# Substitutions in a nanobody against a Lactobacillales HTH cro/C1-type domain protein

A tryptophan ringed by nanobody side chains is the most distinctive residue of this site on the target, an HTH cro/C1-type domain-containing protein from Lactobacillales. All structures and binding outcomes here are computer predictions, not measurements.

Target sequence: MNPALVQIVVYVIKEKYQTEKAFYTEKLGISPQSWDRWKKGEQGLKFENMQILATLFTDYEWMLVQKVVRNADMMPDVMADPISEYLYLKYQIARTWVDHGLVTLEWHKSENHIEKRNTTILQLVADYNFWGYNDIIEIRLPGVIRQQIERDEVKLLQWFDNQVEELRDYKQD

Starting nanobody: QLQLVESGGGLVQAGGSMRLSCAASRNTDSYVMGWHRQAPGKQRELVAKIDGDSTDYADSVKGRFTISRDNTKNTVYLQMNSLKVEDTAVYYCAALSLSRGKTYWGQGTQVTVSS

The predicted pose of the binder on its target:
């Protein structure tokens, strides 16, 4: 069991589902008691259910989660706030991908989030060409920000810089 | 800049074996390391890659080639067994930085398999 993993997974569930219950009943098919035991570190999930949890993330994002979880075992500051560490790392890399110009940007609507401030999804697709695969980072942002970016009122790289700065300041508090 | 230098190529008879080496200018733990090859008139193709302990191979070389990494020497190897004439190509060492989405290439080493 790793408390950092639990915190990051629960955070992402709340980004994508109305409730934790909606997720674990529909996607995992487990009881509230089993879910609570996992969250408290009293019971592991079956391999098949851990695979389903991983689908909350792209492969690249799941790799980042694993790195943060391992770092939390060694670094008390990461254990204290693994969500911010994950987001900080994710946004720094996303910014770098955009800056390198090797990323395809794809906008997607956010499903089942109508009441959550009209969010949109930006997929950053890094095509590794000669390696025969790609990776994806998904960034959720308000629809108004998407409109500002499309109108060239806000630069995407500057928006990423601001997000990274806000996450750095939060961690120092 | 990460620099990659290949060695070990040359002429070999079909059915023979050869080992390629790729010396990196610094530690490669944070890179996906790989070997690619380009035959005359063809596009460059991935032959083998290693990411941490995970390895993957092109179908055409599975069971014959083995990629390995010695992090104490910053060196990546490609052991090539049961070589075929169609394995003739320039072989390139490559490093993929996942955080930068960028590939660093070596100069290449010629492998020629004679019948």
């Amino acid at each position: 069991m790793n408390p950092a993993l639990v915190q990051i997974v629960v955070y992402v569930i709340k980004e994508k589902y109305q409730t934790e219950k909606a997720f674990y009943t529909e996607k995992l098919g487990i009881s509230p008691q089993s879910w609570d035991r996992w969250k408290k570190g009293e019971q592991g999930l079956k391999f098949e259910n851990m695979q389903i949890l991983a689908t909350l993330f792209t492969d690249y994002e799941w790799m980042l989660v694993q790195k943060v979880v391992r770092n939390a075992d060694m670094m008390p500051d990461v254990m204290a706030d693994p969500i911010s560490e994950y987001l900080y790392l994710k946004y720094q890399i996303a910014r770098t991908w955009v800056d390198h110009g090797l990323v395809t940007l794809e906008w997607h609507k956010s499903e089942n989030h109508i009441e959550k401030r009209n969010t949109t999804i930006l997929q950053l697709v890094a095509d590794y060409n000669f390696w025969g695969y790609n990776d994806i980072i998904e960034i959720r942002l308000p629809g108004v920000i998407r409109q500002q970016i499309e109108r060239d009122e806000v630069k995407l790289l500057q928006w990423f810089d601001n997000q990274v700065e806000e996450l750095r300041d939060y961690k120092q508090d | 800049q990460l620099q990659l230098v290949e060695s070990g190529g040359g002429l070999v008879q079909a059915g023979g074996s050869m080992r390629l080496s790729c010396a990196a200018s610094r530690n490669t733990d944070s890179y996906v390391m790989g070997w690619h090859r380009q035959a005359p008139g063809k596009q460059r193709e991935l032959v083998a890659k290693i990411d941490g302990d995970s390895t993957d191979y092109a179908d055409s070389v599975k069971g014959r080639f083995t990629i390995s990494r010695d992090n104490t020497k910053n060196t990546v190897y490609l052991q090539m067994n049961s070589l075929k004439v169609e394995d003739t190509a320039v072989y390139y060492c490559a490093a993929l930085s996942l955080s930068r989405g960028k590939t660093y290439w070596g100069q290449g080493t010629q492998v020629t398999v004679s019948s």

Numbering is sequential along each chain and follows no antibody scheme. The tryptophan, target W131, meets binder V32, H36, L46, K49, A94, L96 and T103. Neighbouring target F130 lies against the binder's framework, while CDR3 extends to target Y60, W97, H100, Y128 and Y133. Each mutant is built on and compared with the reference, the best design so far.

## A to F at position 95 and L to M at position 96

Swap in F for A95 and M for L96, and the nanobody ends up a far weaker predicted binder. In the reference CDR3, A95 only grazes target W131, while L96 nestles against target Y128, W131 and Y133. The mutant cannot be placed reliably. Added bulk may disturb the loop, but neither substitution can be blamed alone, and both are dropped.

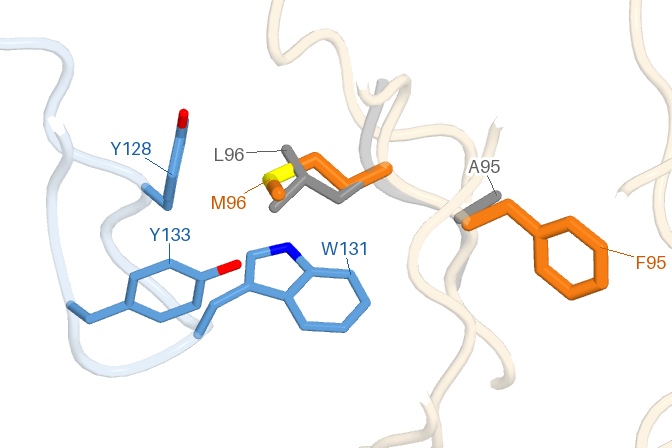
A to F at position 95 and L to M at position 96 are overlaid on the earlier pose, with old side chains gray, new ones orange and target Y128, W131 and Y133 blue. These views use one predicted model apiece and draw its polar contacts as dashes; the text goes by what most predictions agree on, which may be fewer bonds.

## K to Y at position 49

Here is the call for K to Y at position 49: predicted binding is sharply down. Binder K49, in CDR2, lies against target W131, and the mutant has no dependable pose. A flexible lysine may fit along the indole where a rigid ring cannot. Lysine stays.

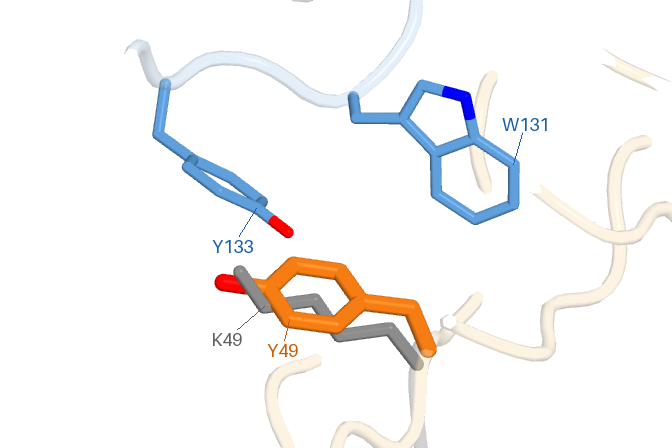
K to Y at position 49 is shown with target W131 and Y133.

## T to F at position 103

The T to F substitution at position 103 severely compromises predicted affinity. Binder T103 both touches target W131 and hydrogen-bonds to it. The mutant's placement is uncertain, but phenylalanine lacks the hydroxyl and needs much more room, either of which could explain the loss. Threonine is retained.

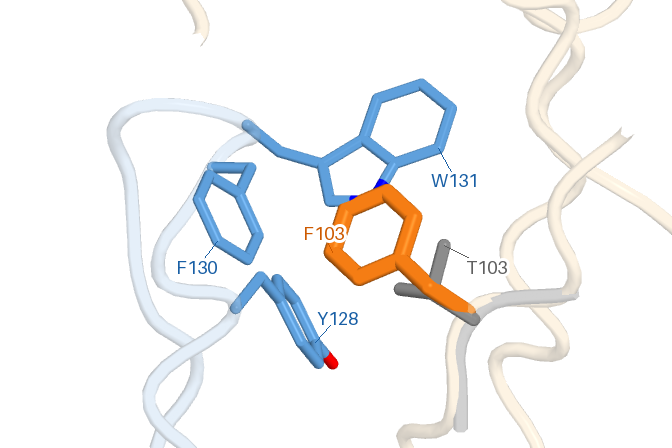
T to F at position 103 is overlaid on the earlier pose beside target Y128, F130 and W131.

## G to A at position 101

Against the reference, G to A at position 101 is predicted to make a better binder. The CDR3 glycine only brushes target W97, L102 and Y128, whereas alanine settles against W97. Its methyl group probably adds nonpolar contact and may also steady the loop. This mutant becomes the reference.

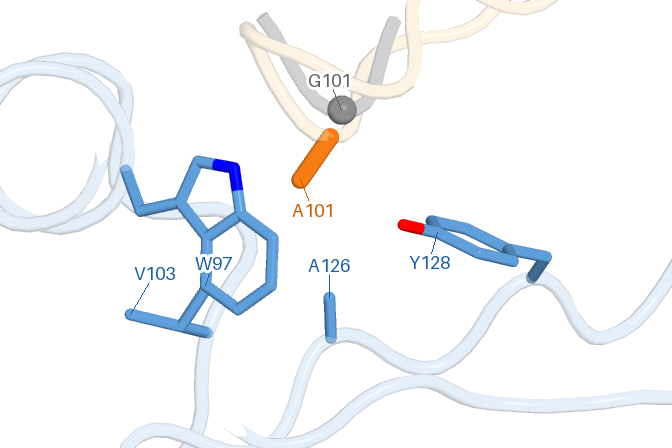
G to A at position 101 is shown with target W97, V103, A126 and Y128.

## S to I at position 99

Swap S to I at position 99 and the nanobody is expected to bind much like the reference. Both residues make a backbone hydrogen bond to target W97, which may be why the side chain matters little here. Serine stays.

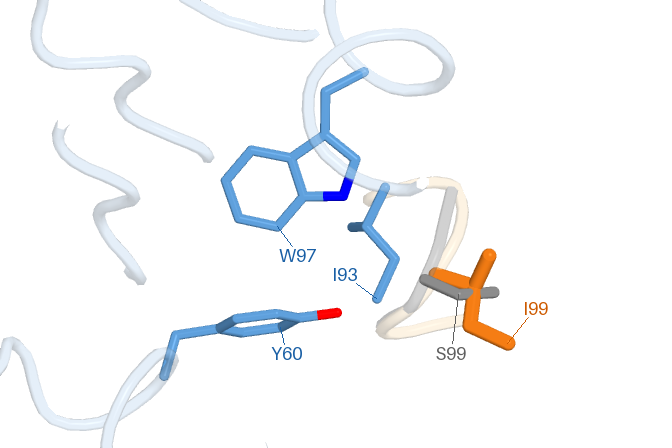
S to I at position 99 is shown with target Y60, I93 and W97.

## K to Q at position 102

For K to Q at position 102, the call is that computed binding is up. Either residue rests against target L102, but in the mutant binder R100 gains a backbone hydrogen bond to target H100. Removing a charge beside a leucine may help this stretch of CDR3 settle. Glutamine is carried forward.

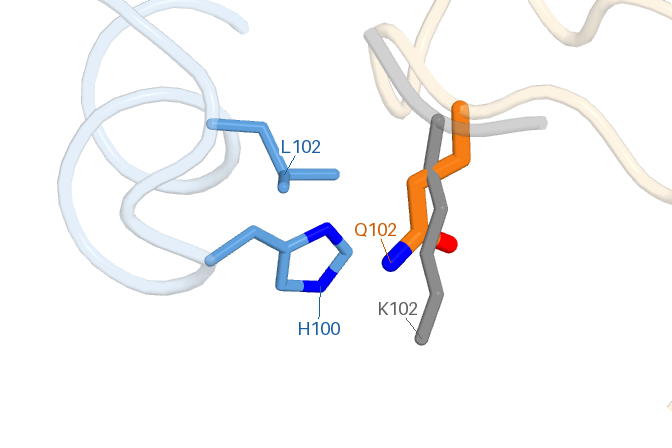
K to Q at position 102 is shown with target H100 and L102.

## D to F at position 51 and S to D at position 97

Together, D to F at position 51 and S to D at position 97 boost predicted affinity. In CDR2, D51 has no lasting target contact, while F51 reaches target M63, a good nonpolar partner for an aromatic ring. Binder position 97 makes no stable contact either way, and binder R100 loses its backbone hydrogen bond to target H100. The new packing is a plausible cause, though neither substitution is tested alone. Both enter the reference.

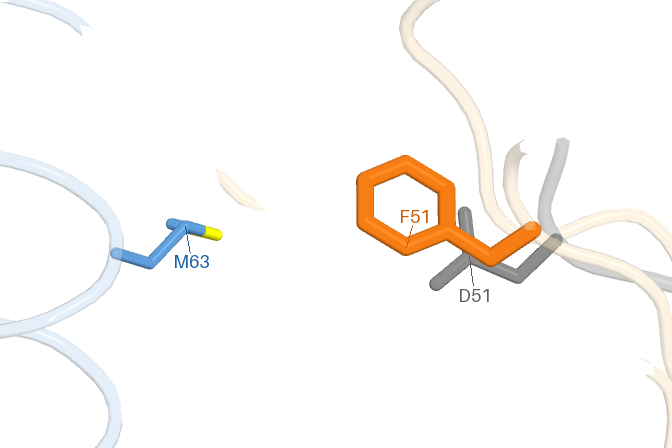
D to F at position 51 is shown with target M63.

## L to P at position 98 and S to D at position 99

Against the reference, L to P at position 98 with S to D at position 99 is predicted to give a poorer binder. Binder L98 lies against target Y60, M63 and Y128, with backbone hydrogen bonds to Y60 and W97. Proline keeps only the bond to W97. Binder D99 adds a hydrogen bond to target Y60 and binder R100 reaches target T96, but these gains apparently fail to make up for the leucine. Neither substitution is kept.

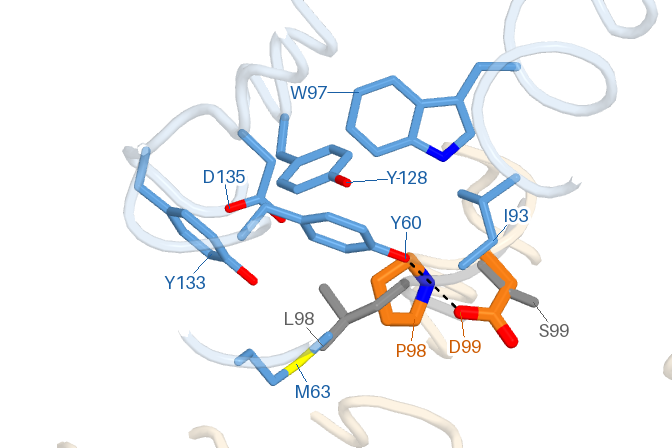
L to P at position 98 and S to D at position 99 are shown with target residues including Y60, M63, W97 and Y128.

## A to G at position 101

Swap A to G at position 101 and the nanobody ends up a weaker predicted binder. In this reference, alanine sits against target W97 and L102, while glycine merely skims target L102 and Y128. The result agrees with the earlier substitution here, and alanine stays.

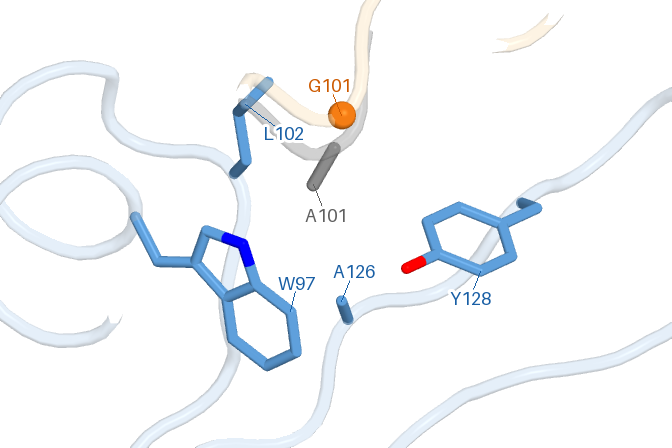
A to G at position 101 is shown with target W97, L102, A126 and Y128.

## L to E at position 96

Here is the call for L to E at position 96: modelled binding is steeply down. Leucine's packing against target Y128, W131 and Y133 disappears, glutamate finds no stable partner, and the nanobody adopts a different pose. Burying a carboxylate among these rings is probably too costly. Leucine is retained.

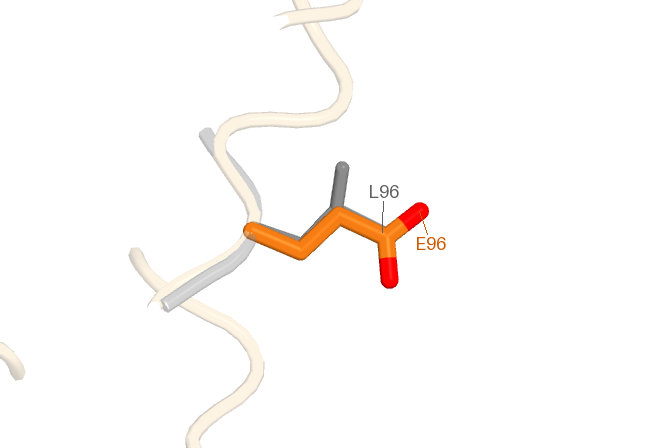
L to E at position 96 is shown with the old binder laid onto the new pose.

## L to Y at position 98

The L to Y substitution at position 98 greatly compromises expected affinity. Tyrosine keeps leucine's backbone hydrogen bonds and its packing with target Y60, M63 and Y128. Elsewhere, binder L96 loses target Y133 and binder R100 gains target T96. The larger ring may shift the loop, but the contacts do not readily explain so large a drop. The reference stands.

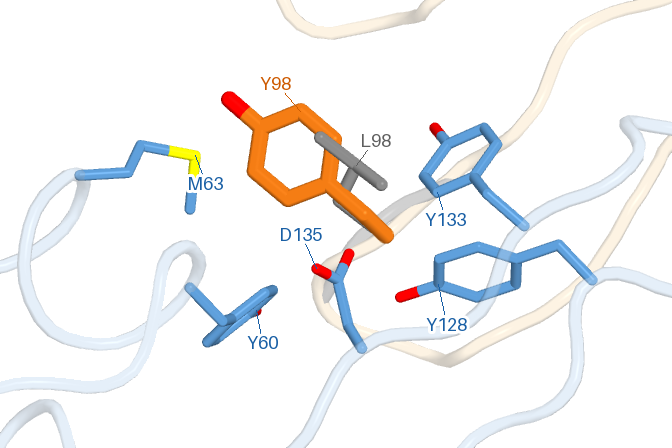
L to Y at position 98 is shown with target Y60, M63, Y128, Y133 and D135.

## L to D at position 96 and S to F at position 99

Against the reference, L to D at position 96 with S to F at position 99 is predicted to leave a far poorer binder. No trustworthy pose emerges. The glutamate result casts suspicion on another acid facing target Y128, W131 and Y133, though the phenylalanine may contribute. Both are discarded.

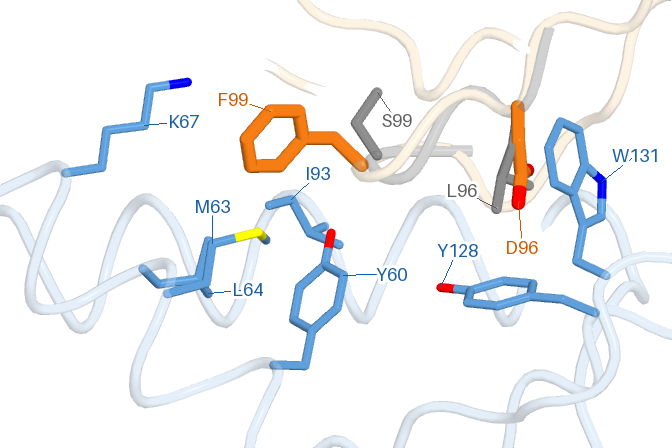
L to D at position 96 and S to F at position 99 are overlaid on the earlier pose near target residues including Y60, I93, Y128 and W131.

## F to E at position 51 and A to I at position 94

Swap in E for F51 and I for A94, and predicted binding ends up far weaker. In the reference, binder F51 meets target M63 and binder A94 meets target W131, but the mutant's contacts are uncertain. Lost nonpolar packing, crowding at the tryptophan or both could be responsible. Neither substitution is carried forward.

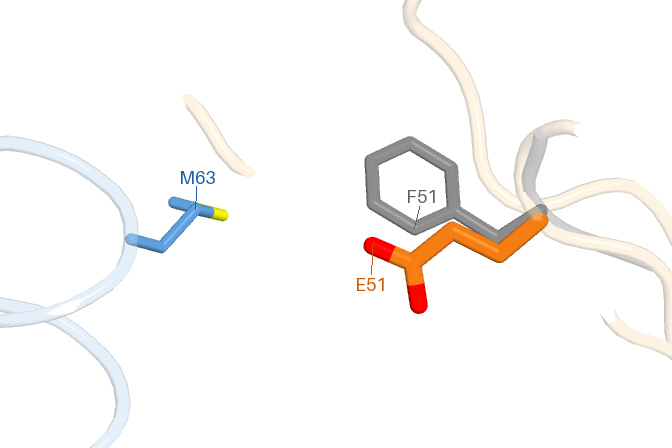
F to E at position 51 is overlaid on the earlier pose beside target M63.

## G to I at position 34

For G to I at position 34, the call is that predicted binding is far down. Binder G34, in CDR1, lies just within reach of target W131, and the mutant finds no convincing pose. A branched side chain may take space the indole needs. Glycine stays.

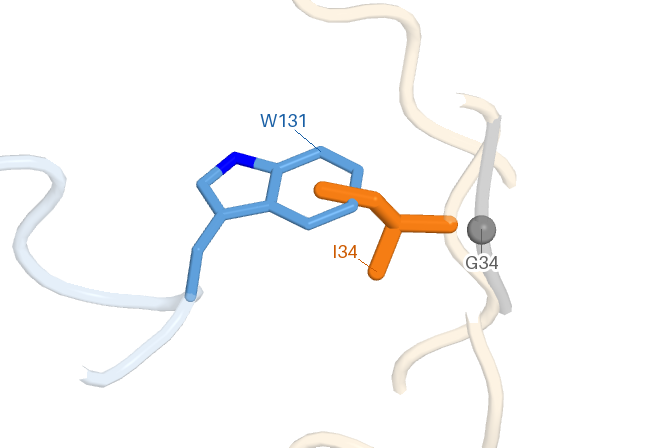
G to I at position 34 is overlaid on the earlier pose beside target W131.

## G to N at position 34

The G to N substitution at position 34 badly compromises computed affinity. Again the binder cannot be placed reliably. With polar and nonpolar replacements both failing, glycine's small size beside target W131, or its backbone freedom, seems to be what counts. The reference is unchanged.

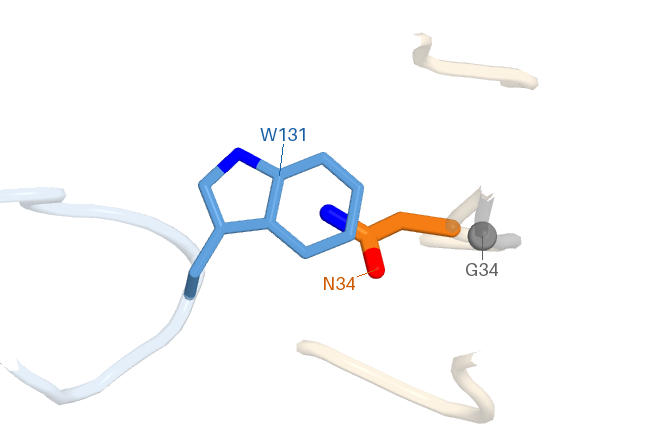
G to N at position 34 is overlaid on the earlier pose beside target W131.

## R to K at position 100 and Q to F at position 102

Against the reference, R to K at position 100 with Q to F at position 102 is predicted to leave binding about the same. Lysine keeps arginine's contact with target H100, adds a backbone hydrogen bond to it and reaches target T96. Phenylalanine, like glutamine, leans on target L102. Both substitutions may be neutral, or their effects may cancel, and neither is adopted.

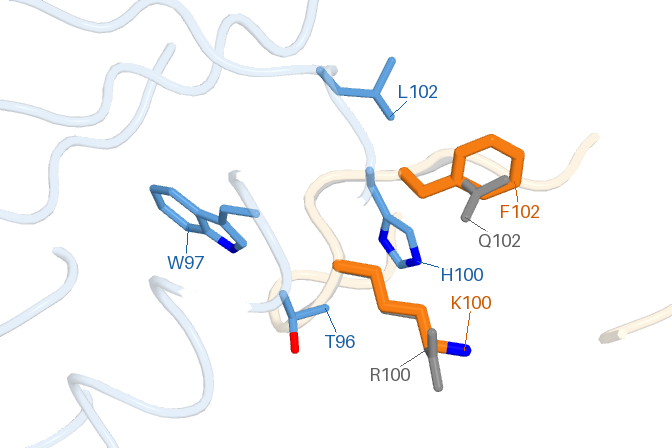
R to K at position 100 and Q to F at position 102 are shown with target T96, W97, H100 and L102.

## The design with F51, D97, A101 and Q102

The best design of the series carries D to F at position 51, S to D at position 97, G to A at position 101 and K to Q at position 102. It is predicted to bind far better than the start, with moderate confidence in the modelled interface.

Final sequence: QLQLVESGGGLVQAGGSMRLSCAASRNTDSYVMGWHRQAPGKQRELVAKIFGDSTDYADSVKGRFTISRDNTKNTVYLQMNSLKVEDTAVYYCAALDLSRAQTYWGQGTQVTVSS

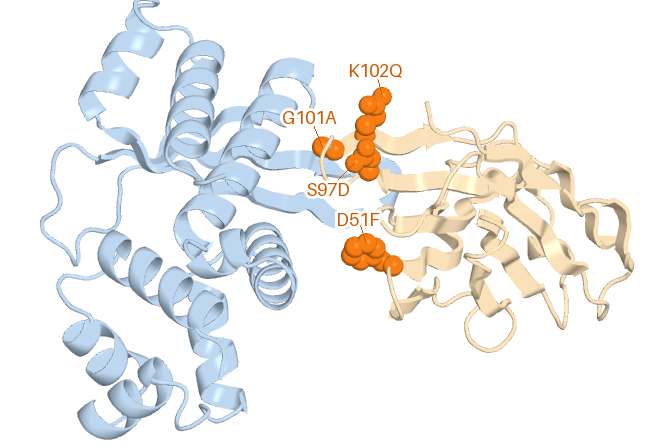
The final complex is shown with the target pale blue, the binder pale orange and side chains that differ from the start as orange spheres.

## What this target wants from a binder

The predictions favor a close fit around target W131: small residues at binder G34 and probably A94, flexible K49, hydrogen-bonding T103 and nonpolar L96. Binder framework residues H36, R44 and W105 cover target F130, although no mutant tests them.

Farther out, the predictions favor leucine at binder position 98 against target Y60, M63 and Y128, alanine at 101 against target W97, and glutamine over lysine at 102. Binder F51, facing target M63, is favored in combination with binder D97. Binder position 99 accepts isoleucine as well as serine.

The substitutions to avoid are those that add bulk around target W131, put an acid at binder position 96 or replace binder L98 with tyrosine or, probably, proline.